The starting design is a nanobody modelled against a Crinkler effector protein N-terminal domain-containing protein from Glomeraceae, which it meets through CDR3 and CDR2.

Target: MANTLTLNCLVIPSAEPESVTRHSITTLKISTNETVDQLRPMIKERWPSLFENILPTNFILRKIDSGVVITISDQISQYNNRQGQRGEEMFPYQLISRHFPQQPPNDKIHIIVEI

Starting nanobody: QVQLVESGGGLVQAGDSLRLSCAASGRGFSDYAMGWFRQALGKEREFVAVISGSGGSTYYTDSVKGRFTISRDNAKNTVYLQMNSLKPEDTAVYYCARFEFGLIIDGYNEDLYDYWGQGTQVTVSS

Predicted complex (target, then binder):
Amino acid sequence: MANTLTLNCLVIPSAEPESVTRHSITTLKISTNETVDQLRPMIKERWPSLFENILPTNFILRKIDSGVVITISDQISQYNNRQGQRGEEMFPYQLISRHFPQQPPNDKIHIIVEI
Amino acid sequence: QVQLVESGGGLVQAGDSLRLSCAASGRGFSDYAMGWFRQALGKEREFVAVISGSGGSTYYTDSVKGRFTISRDNAKNTVYLQMNSLKPEDTAVYYCARFEFGLIIDGYNEDLYDYWGQGTQVTVSS
Repeated sequence: MANTLTLNCLVIPSAEPESVTRHSITTLKISTNETVDQLRPMIKERWPSLFENILPTNFILRKIDSGVVITISDQISQYNNRQGQRGEEMFPYQLISRHFPQQPPNDKIHIIVEI
Repeated sequence: QVQLVESGGGLVQAGDSLRLSCAASGRGFSDYAMGWFRQALGKEREFVAVISGSGGSTYYTDSVKGRFTISRDNAKNTVYLQMNSLKPEDTAVYYCARFEFGLIIDGYNEDLYDYWGQGTQVTVSS
């Protein structure tokens, strides 16, 4: 069955992860029948300047199992600590349903976008 | 356009309870976290509590933990603040506000709220 999901994404520049702010979060809507590759233009459209010089091979999506956090700083610390799981890489050819068969809880980050 | 209308304020004695309500107009209420803030006379407005869009997560300022409970009824487009064991220092105008996301990340930061109610006065006498 095809369902439209609402997914919360956080963009983290690998070279400067401490530069992440509240503006690095976006919410995207995508069907379970679409591929992970369909997320890329949605993400780029949100921050066209940030992605202007990013090579496609440096654009990694990871499904994460984060806890609910209160500050953006705590979210970054959780990501950097690596004890909070790096998350499973989402490859462009995979269906969204491979990673999200149904709507995840909307009170946490679901995807890290590493650039 | 979203309008937020608070109610339930009043004059009470220390140790009493009050329940504040905030009715929201418009669509998509459950897509947004909702917060309560308060401003005492002569002081800056301060964060009290926030609840996620789904209602699954909450966060409170330290001075109200264990005494105040934020909740929401998404079918009624309403958020609540149950205030127990009230103290004179809880005296303030209480504001309801709508956050920019359903998440509560940085929900203490009033600058991230896009709609505000007019406020309701809570006065706690000793």

All structures and binding effects described here are computed, not measured. Numbering is sequential along each chain, not by an antibody scheme.

In CDR3, F101, L103, I104 and I105 cover a hydrophobic target surface including I25, V68, I70, I72 and I109, while D106 hydrogen-bonds to the target backbone. In CDR2, S54 and S57 hydrogen-bond to target loop residues N106 and D107, respectively. Each design is made from, and compared with, the best so far, called the baseline.

Y59→I, L103→Y and G107→H together are strongly disfavored by the calculation. In the baseline, Y59 rests on target I70, G107 grazes it, and L103 nestles among target N8, I25, D107, K108 and I109. Tyrosine may be too bulky for that site, but the design has no reliable placement and the mutations cannot be judged separately.

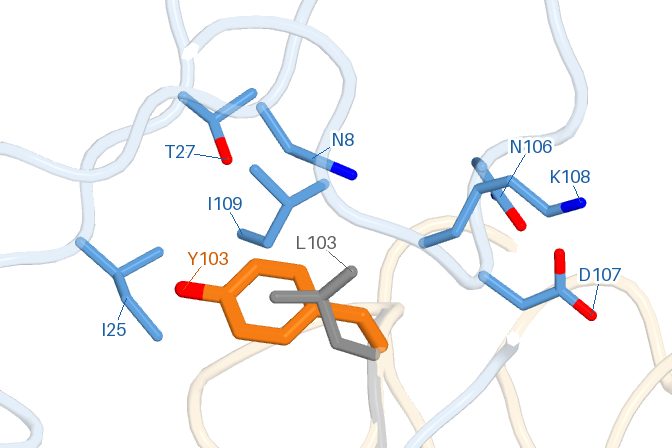
L103→Y overlaid on the baseline pose, with the old side chain gray, the new one orange and target residues, including I25 and I109, blue. These views use one predicted model apiece and draw its polar contacts as dashes; the description keeps to bonds found in a majority of the models.

S57→N is disfavored. Asparagine keeps the hydrogen bond and packing with target D107 and also reaches target V68, so the contacts do not explain the decline.

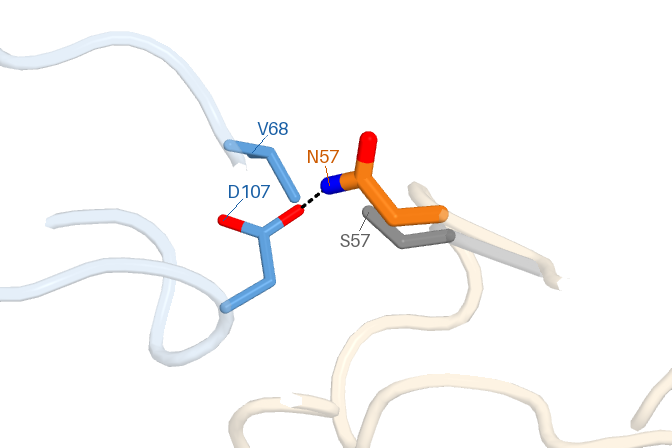
S57→N beside target V68 and D107.

The calculation favors S57→I with Y108→F, and this design becomes the baseline. Isoleucine lies against target V68 and D107 but cannot hydrogen-bond to the aspartate, which binder S54 now does. F108 settles against target I70 and T71, which tyrosine only brushed. Closer nonpolar packing may help, though neither mutation is tested alone.

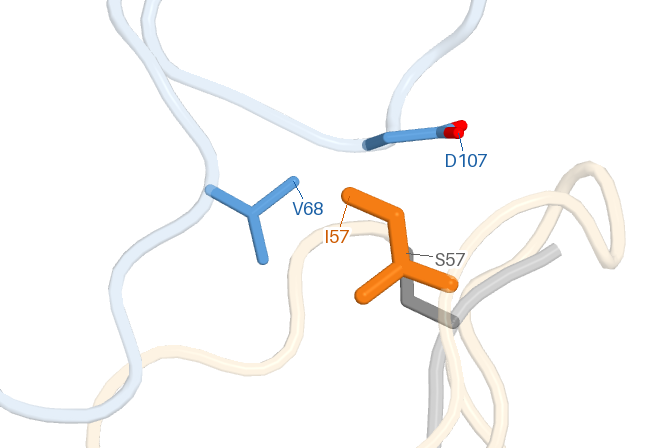
S57→I beside target V68 and D107.

I57→S, F99→H and N109→E are jointly favored and carried forward along with F108. The restored serine regains its hydrogen bond to target D107, and binder S54 returns to target N106. Position 99 makes no lasting contact with either side chain. E109 newly meets target R22, plausibly a good charge match, although binder E100 loses its salt bridge to that arginine. Which mutation supplies the gain is unresolved.

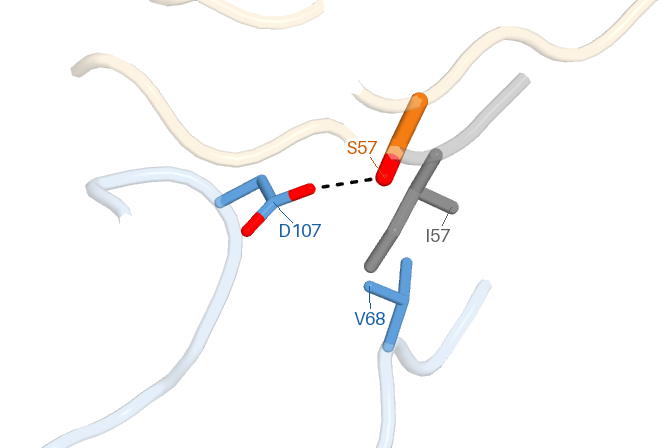
I57→S beside target V68 and D107.

D31→N, in CDR1, is disfavored by the calculation. Aspartate forms a salt bridge with K29 on a target strand, whereas asparagine only skims target T6, K29 and N106. The side chains are similar in size, which points to the lost charge.

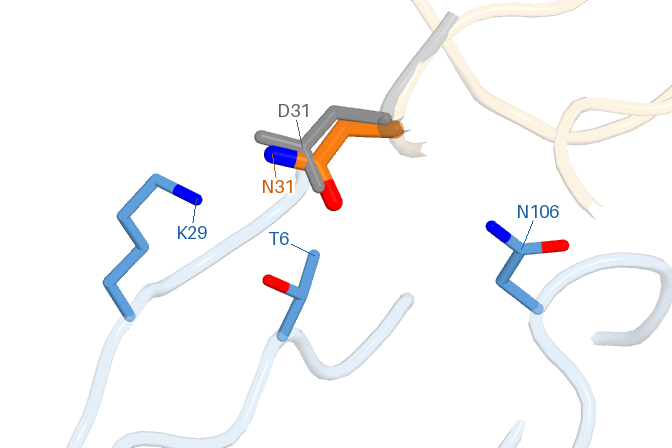
D31→N near target T6, K29 and N106.

The combination of G56→Y, L103→K and F108→L is heavily disfavored, yielding no dependable complex. It enlarges a glycine near target D107, removes the ring lying on target T71, and puts a charge where leucine meets target I25 and I109. The cost of burying lysine is one possible cause.

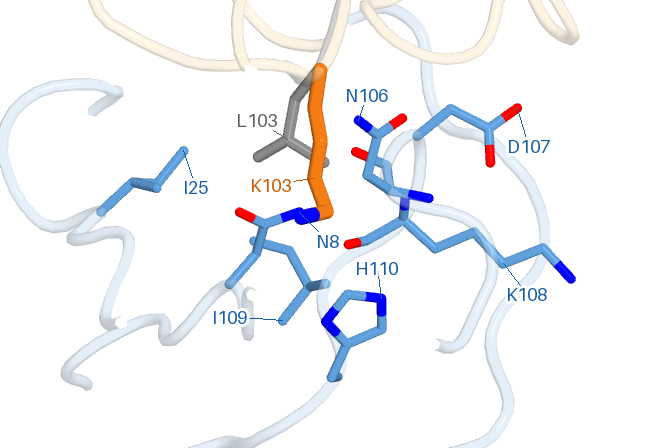
L103→K overlaid on the baseline pose near target N8, I25, K108 and I109.

The calculation strongly disfavors I105→T. Isoleucine sits among target I25, V69, T71, I72 and I109, and with threonine the nanobody cannot be placed with confidence. A smaller side chain bearing a hydroxyl probably underfills this largely hydrophobic site while burying a polar group.

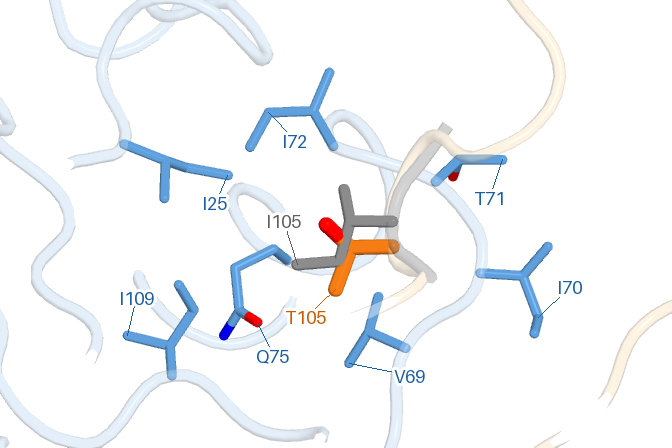
I105→T overlaid on the baseline pose near target I25, V69, I72 and I109.

G102→A is neither favored nor disfavored, so glycine stays. Alanine turns a glancing approach to target N106 into packing, but binder S54 loses a hydrogen bond to that residue, and binder S52 and L103 slip away from target D107 and I109, respectively. These changes may cancel.

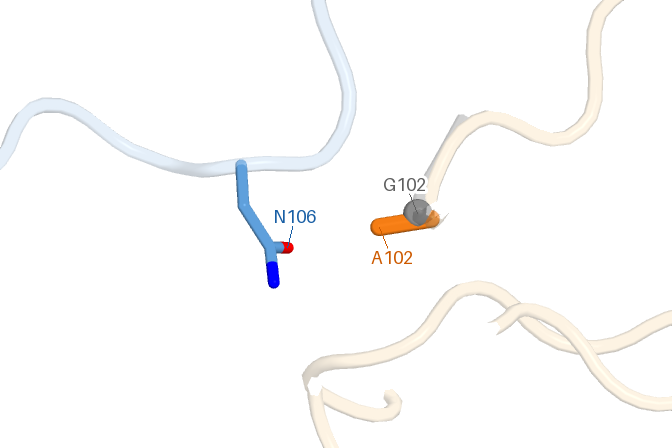
G102→A beside target N106.

Pairing S54→T with S57→R is strongly disfavored and leaves the binding arrangement uncertain. The baseline serines hydrogen-bond to target N106 and D107 at close range. Although arginine could complement aspartate, its length, or threonine's extra methyl group, may disturb that fit.

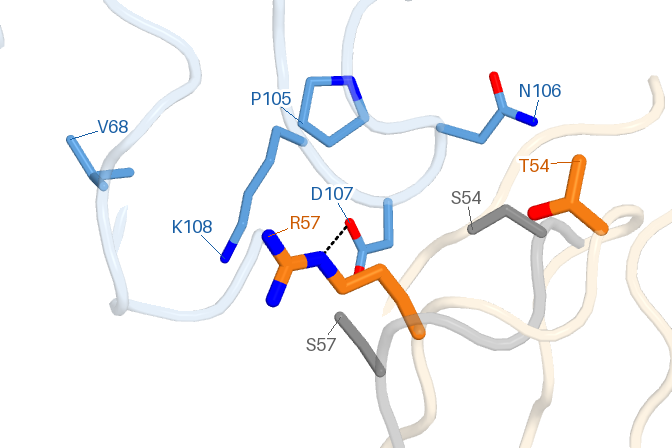
S57→R and S54→T near target V68, N106 and D107.

The calculation is essentially indifferent to L112→I, and leucine is retained. Leucine contacts target helix residues R22 and H23; isoleucine keeps only R22, and binder D106 loses its packing against target T71. The position appears to tolerate a modest change of shape.

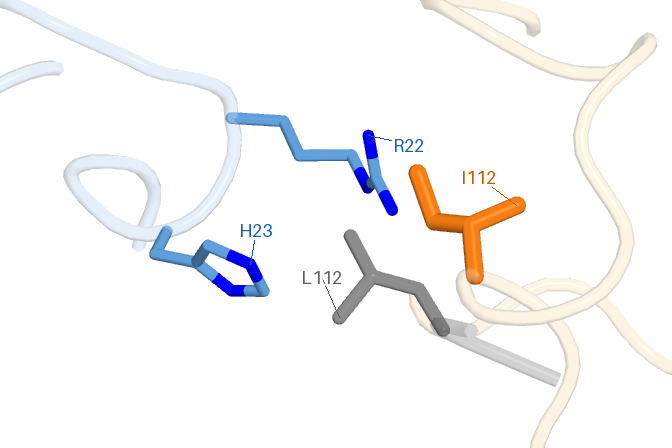
L112→I beside target R22 and H23.

D31→R with D111→A is disfavored by a wide margin. Arginine replaces the salt bridge to target K29 with a close approach of like charges. Alanine gives up a salt bridge to target R22 and a hydrogen bond to target H23, and binder S30, S52 and D106 also lose contacts. Both mutations plausibly contribute.

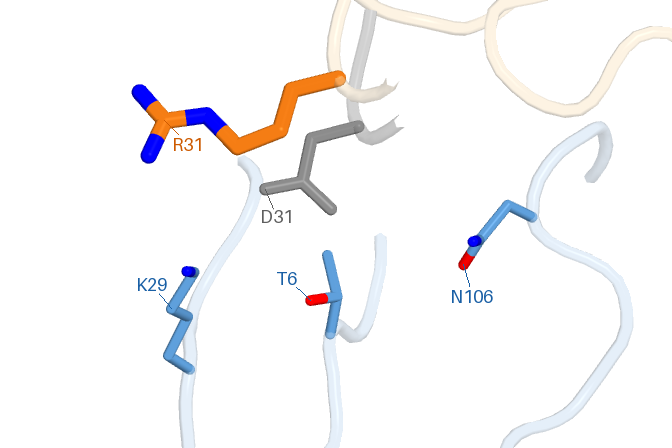
D31→R near target T6, K29 and N106.

On its own, D111→L is disfavored. Leucine holds no stable contact where aspartate engaged target R22 and H23. Binder F108 gains packing with target I70, but I105 and D106 lose theirs with target I25 and R22, respectively. An acidic side chain seems better suited to this helix.

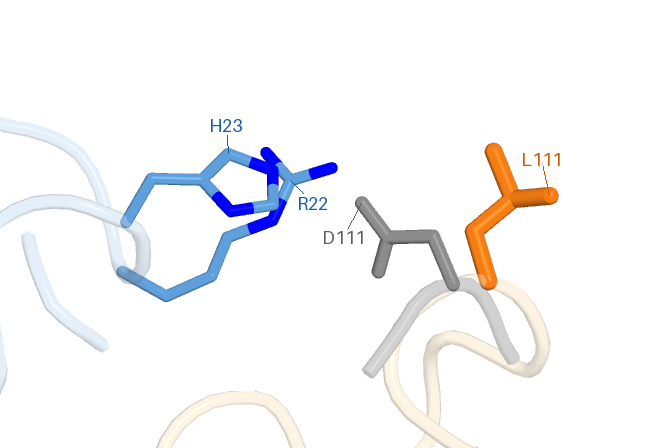
D111→L near target R22 and H23.

The calculation sharply disfavors S57→D, Y59→G and E109→I together, finding no trustworthy pose. Aspartate would face the like-charged target D107, glycine removes the ring covering target I70, and isoleucine removes the negative charge beside target R22. Any of these could be responsible.

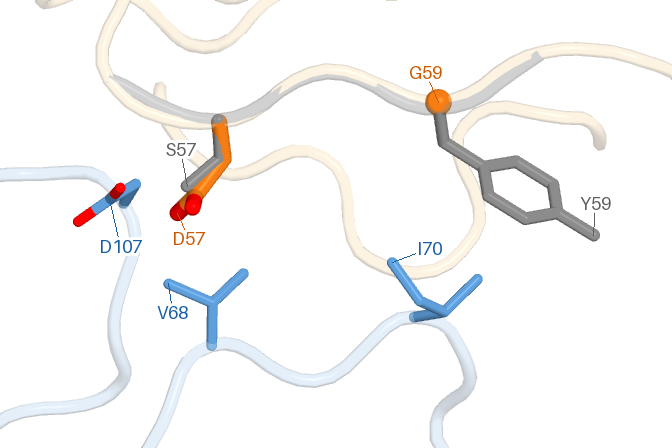
S57→D and Y59→G overlaid on the baseline pose near target V68, I70 and D107.

S54→N with L103→A is also strongly disfavored, with no convincing placement. Asparagine may not reproduce serine's hydrogen bonding to target N106, and alanine would vacate much of leucine's space between target N8, I25 and I109. Their separate effects are unknown.

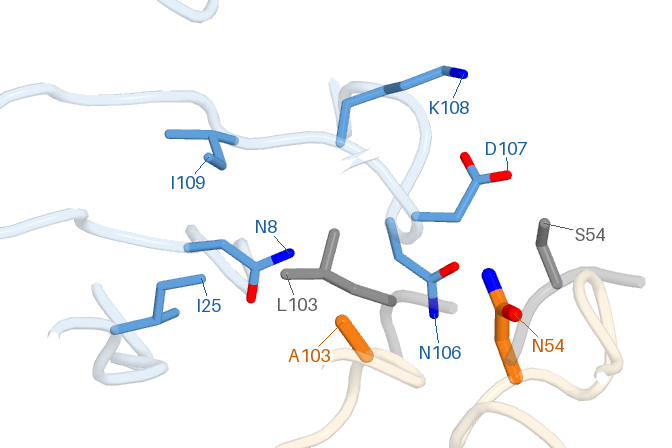
L103→A and S54→N near target N8, I25, N106 and I109.

G28→T is favored by the calculation and is kept. Neither residue at this CDR1 position touches the target consistently, and binder S52 loses its packing with target D107, so the contacts leave the gain unexplained. Threonine might restrict the loop's flexibility.

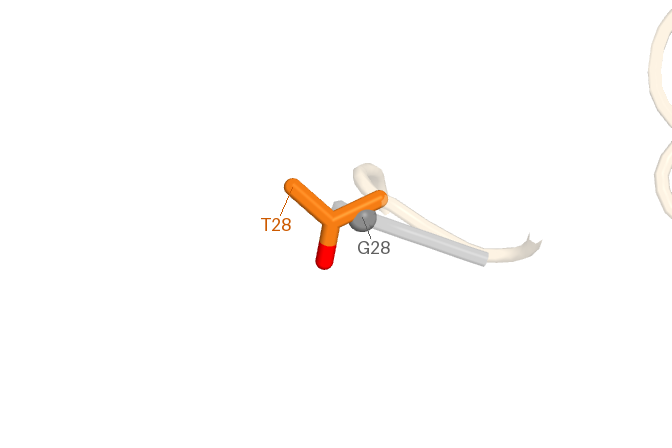
G28→T, with no target residue close enough to be drawn.

The best design carries G28→T, F99→H, Y108→F and N109→E. It is strongly favored over the start, and its interface is predicted with moderate confidence.

Best design: QVQLVESGGGLVQAGDSLRLSCAASGRTFSDYAMGWFRQALGKEREFVAVISGSGGSTYYTDSVKGRFTISRDNAKNTVYLQMNSLKPEDTAVYYCARHEFGLIIDGFEEDLYDYWGQGTQVTVSS

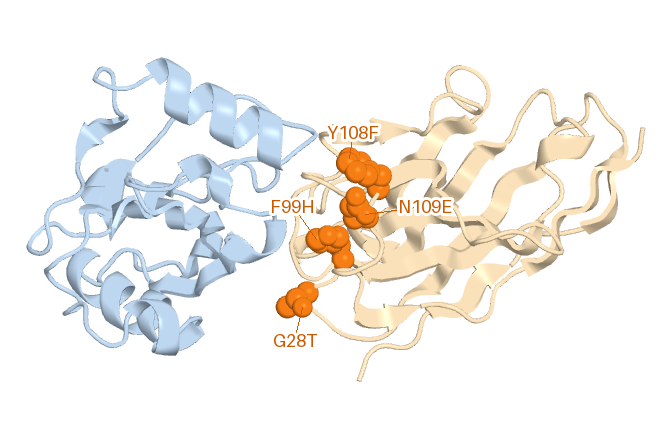
The whole complex, with the target pale blue, the nanobody pale orange and side chains that differ from the start as orange spheres.

Against this target, the predictions favor a hydrophobic CDR3 center flanked by polar contacts. Binder L103 and I105 fill the surface around target I25 and I109, supported by F101, while I104 and the aromatic Y59 and F108 cover the target loop from V68 to T71. Binder D106 secures the backbone of target I70 and I72. The evidence is most direct for I105, since L103 is only mutated in combinations.

Around this center, the predictions favor acidic binder residues opposite basic ones: D31 at target K29, and D106, E109 and D111 at target R22. Small hydrogen-bonding serines at binder 54 and 57 suit target N106 and D107, although isoleucine at 57 also appears in a favored design. Away from the interface, threonine is preferred to glycine at binder 28. The calculations argue against a smaller, polar residue at binder 105 and against removing the acids at 31 or 111. Less directly, they discourage resizing or charging L103, enlarging S54, or placing a charge at binder 57.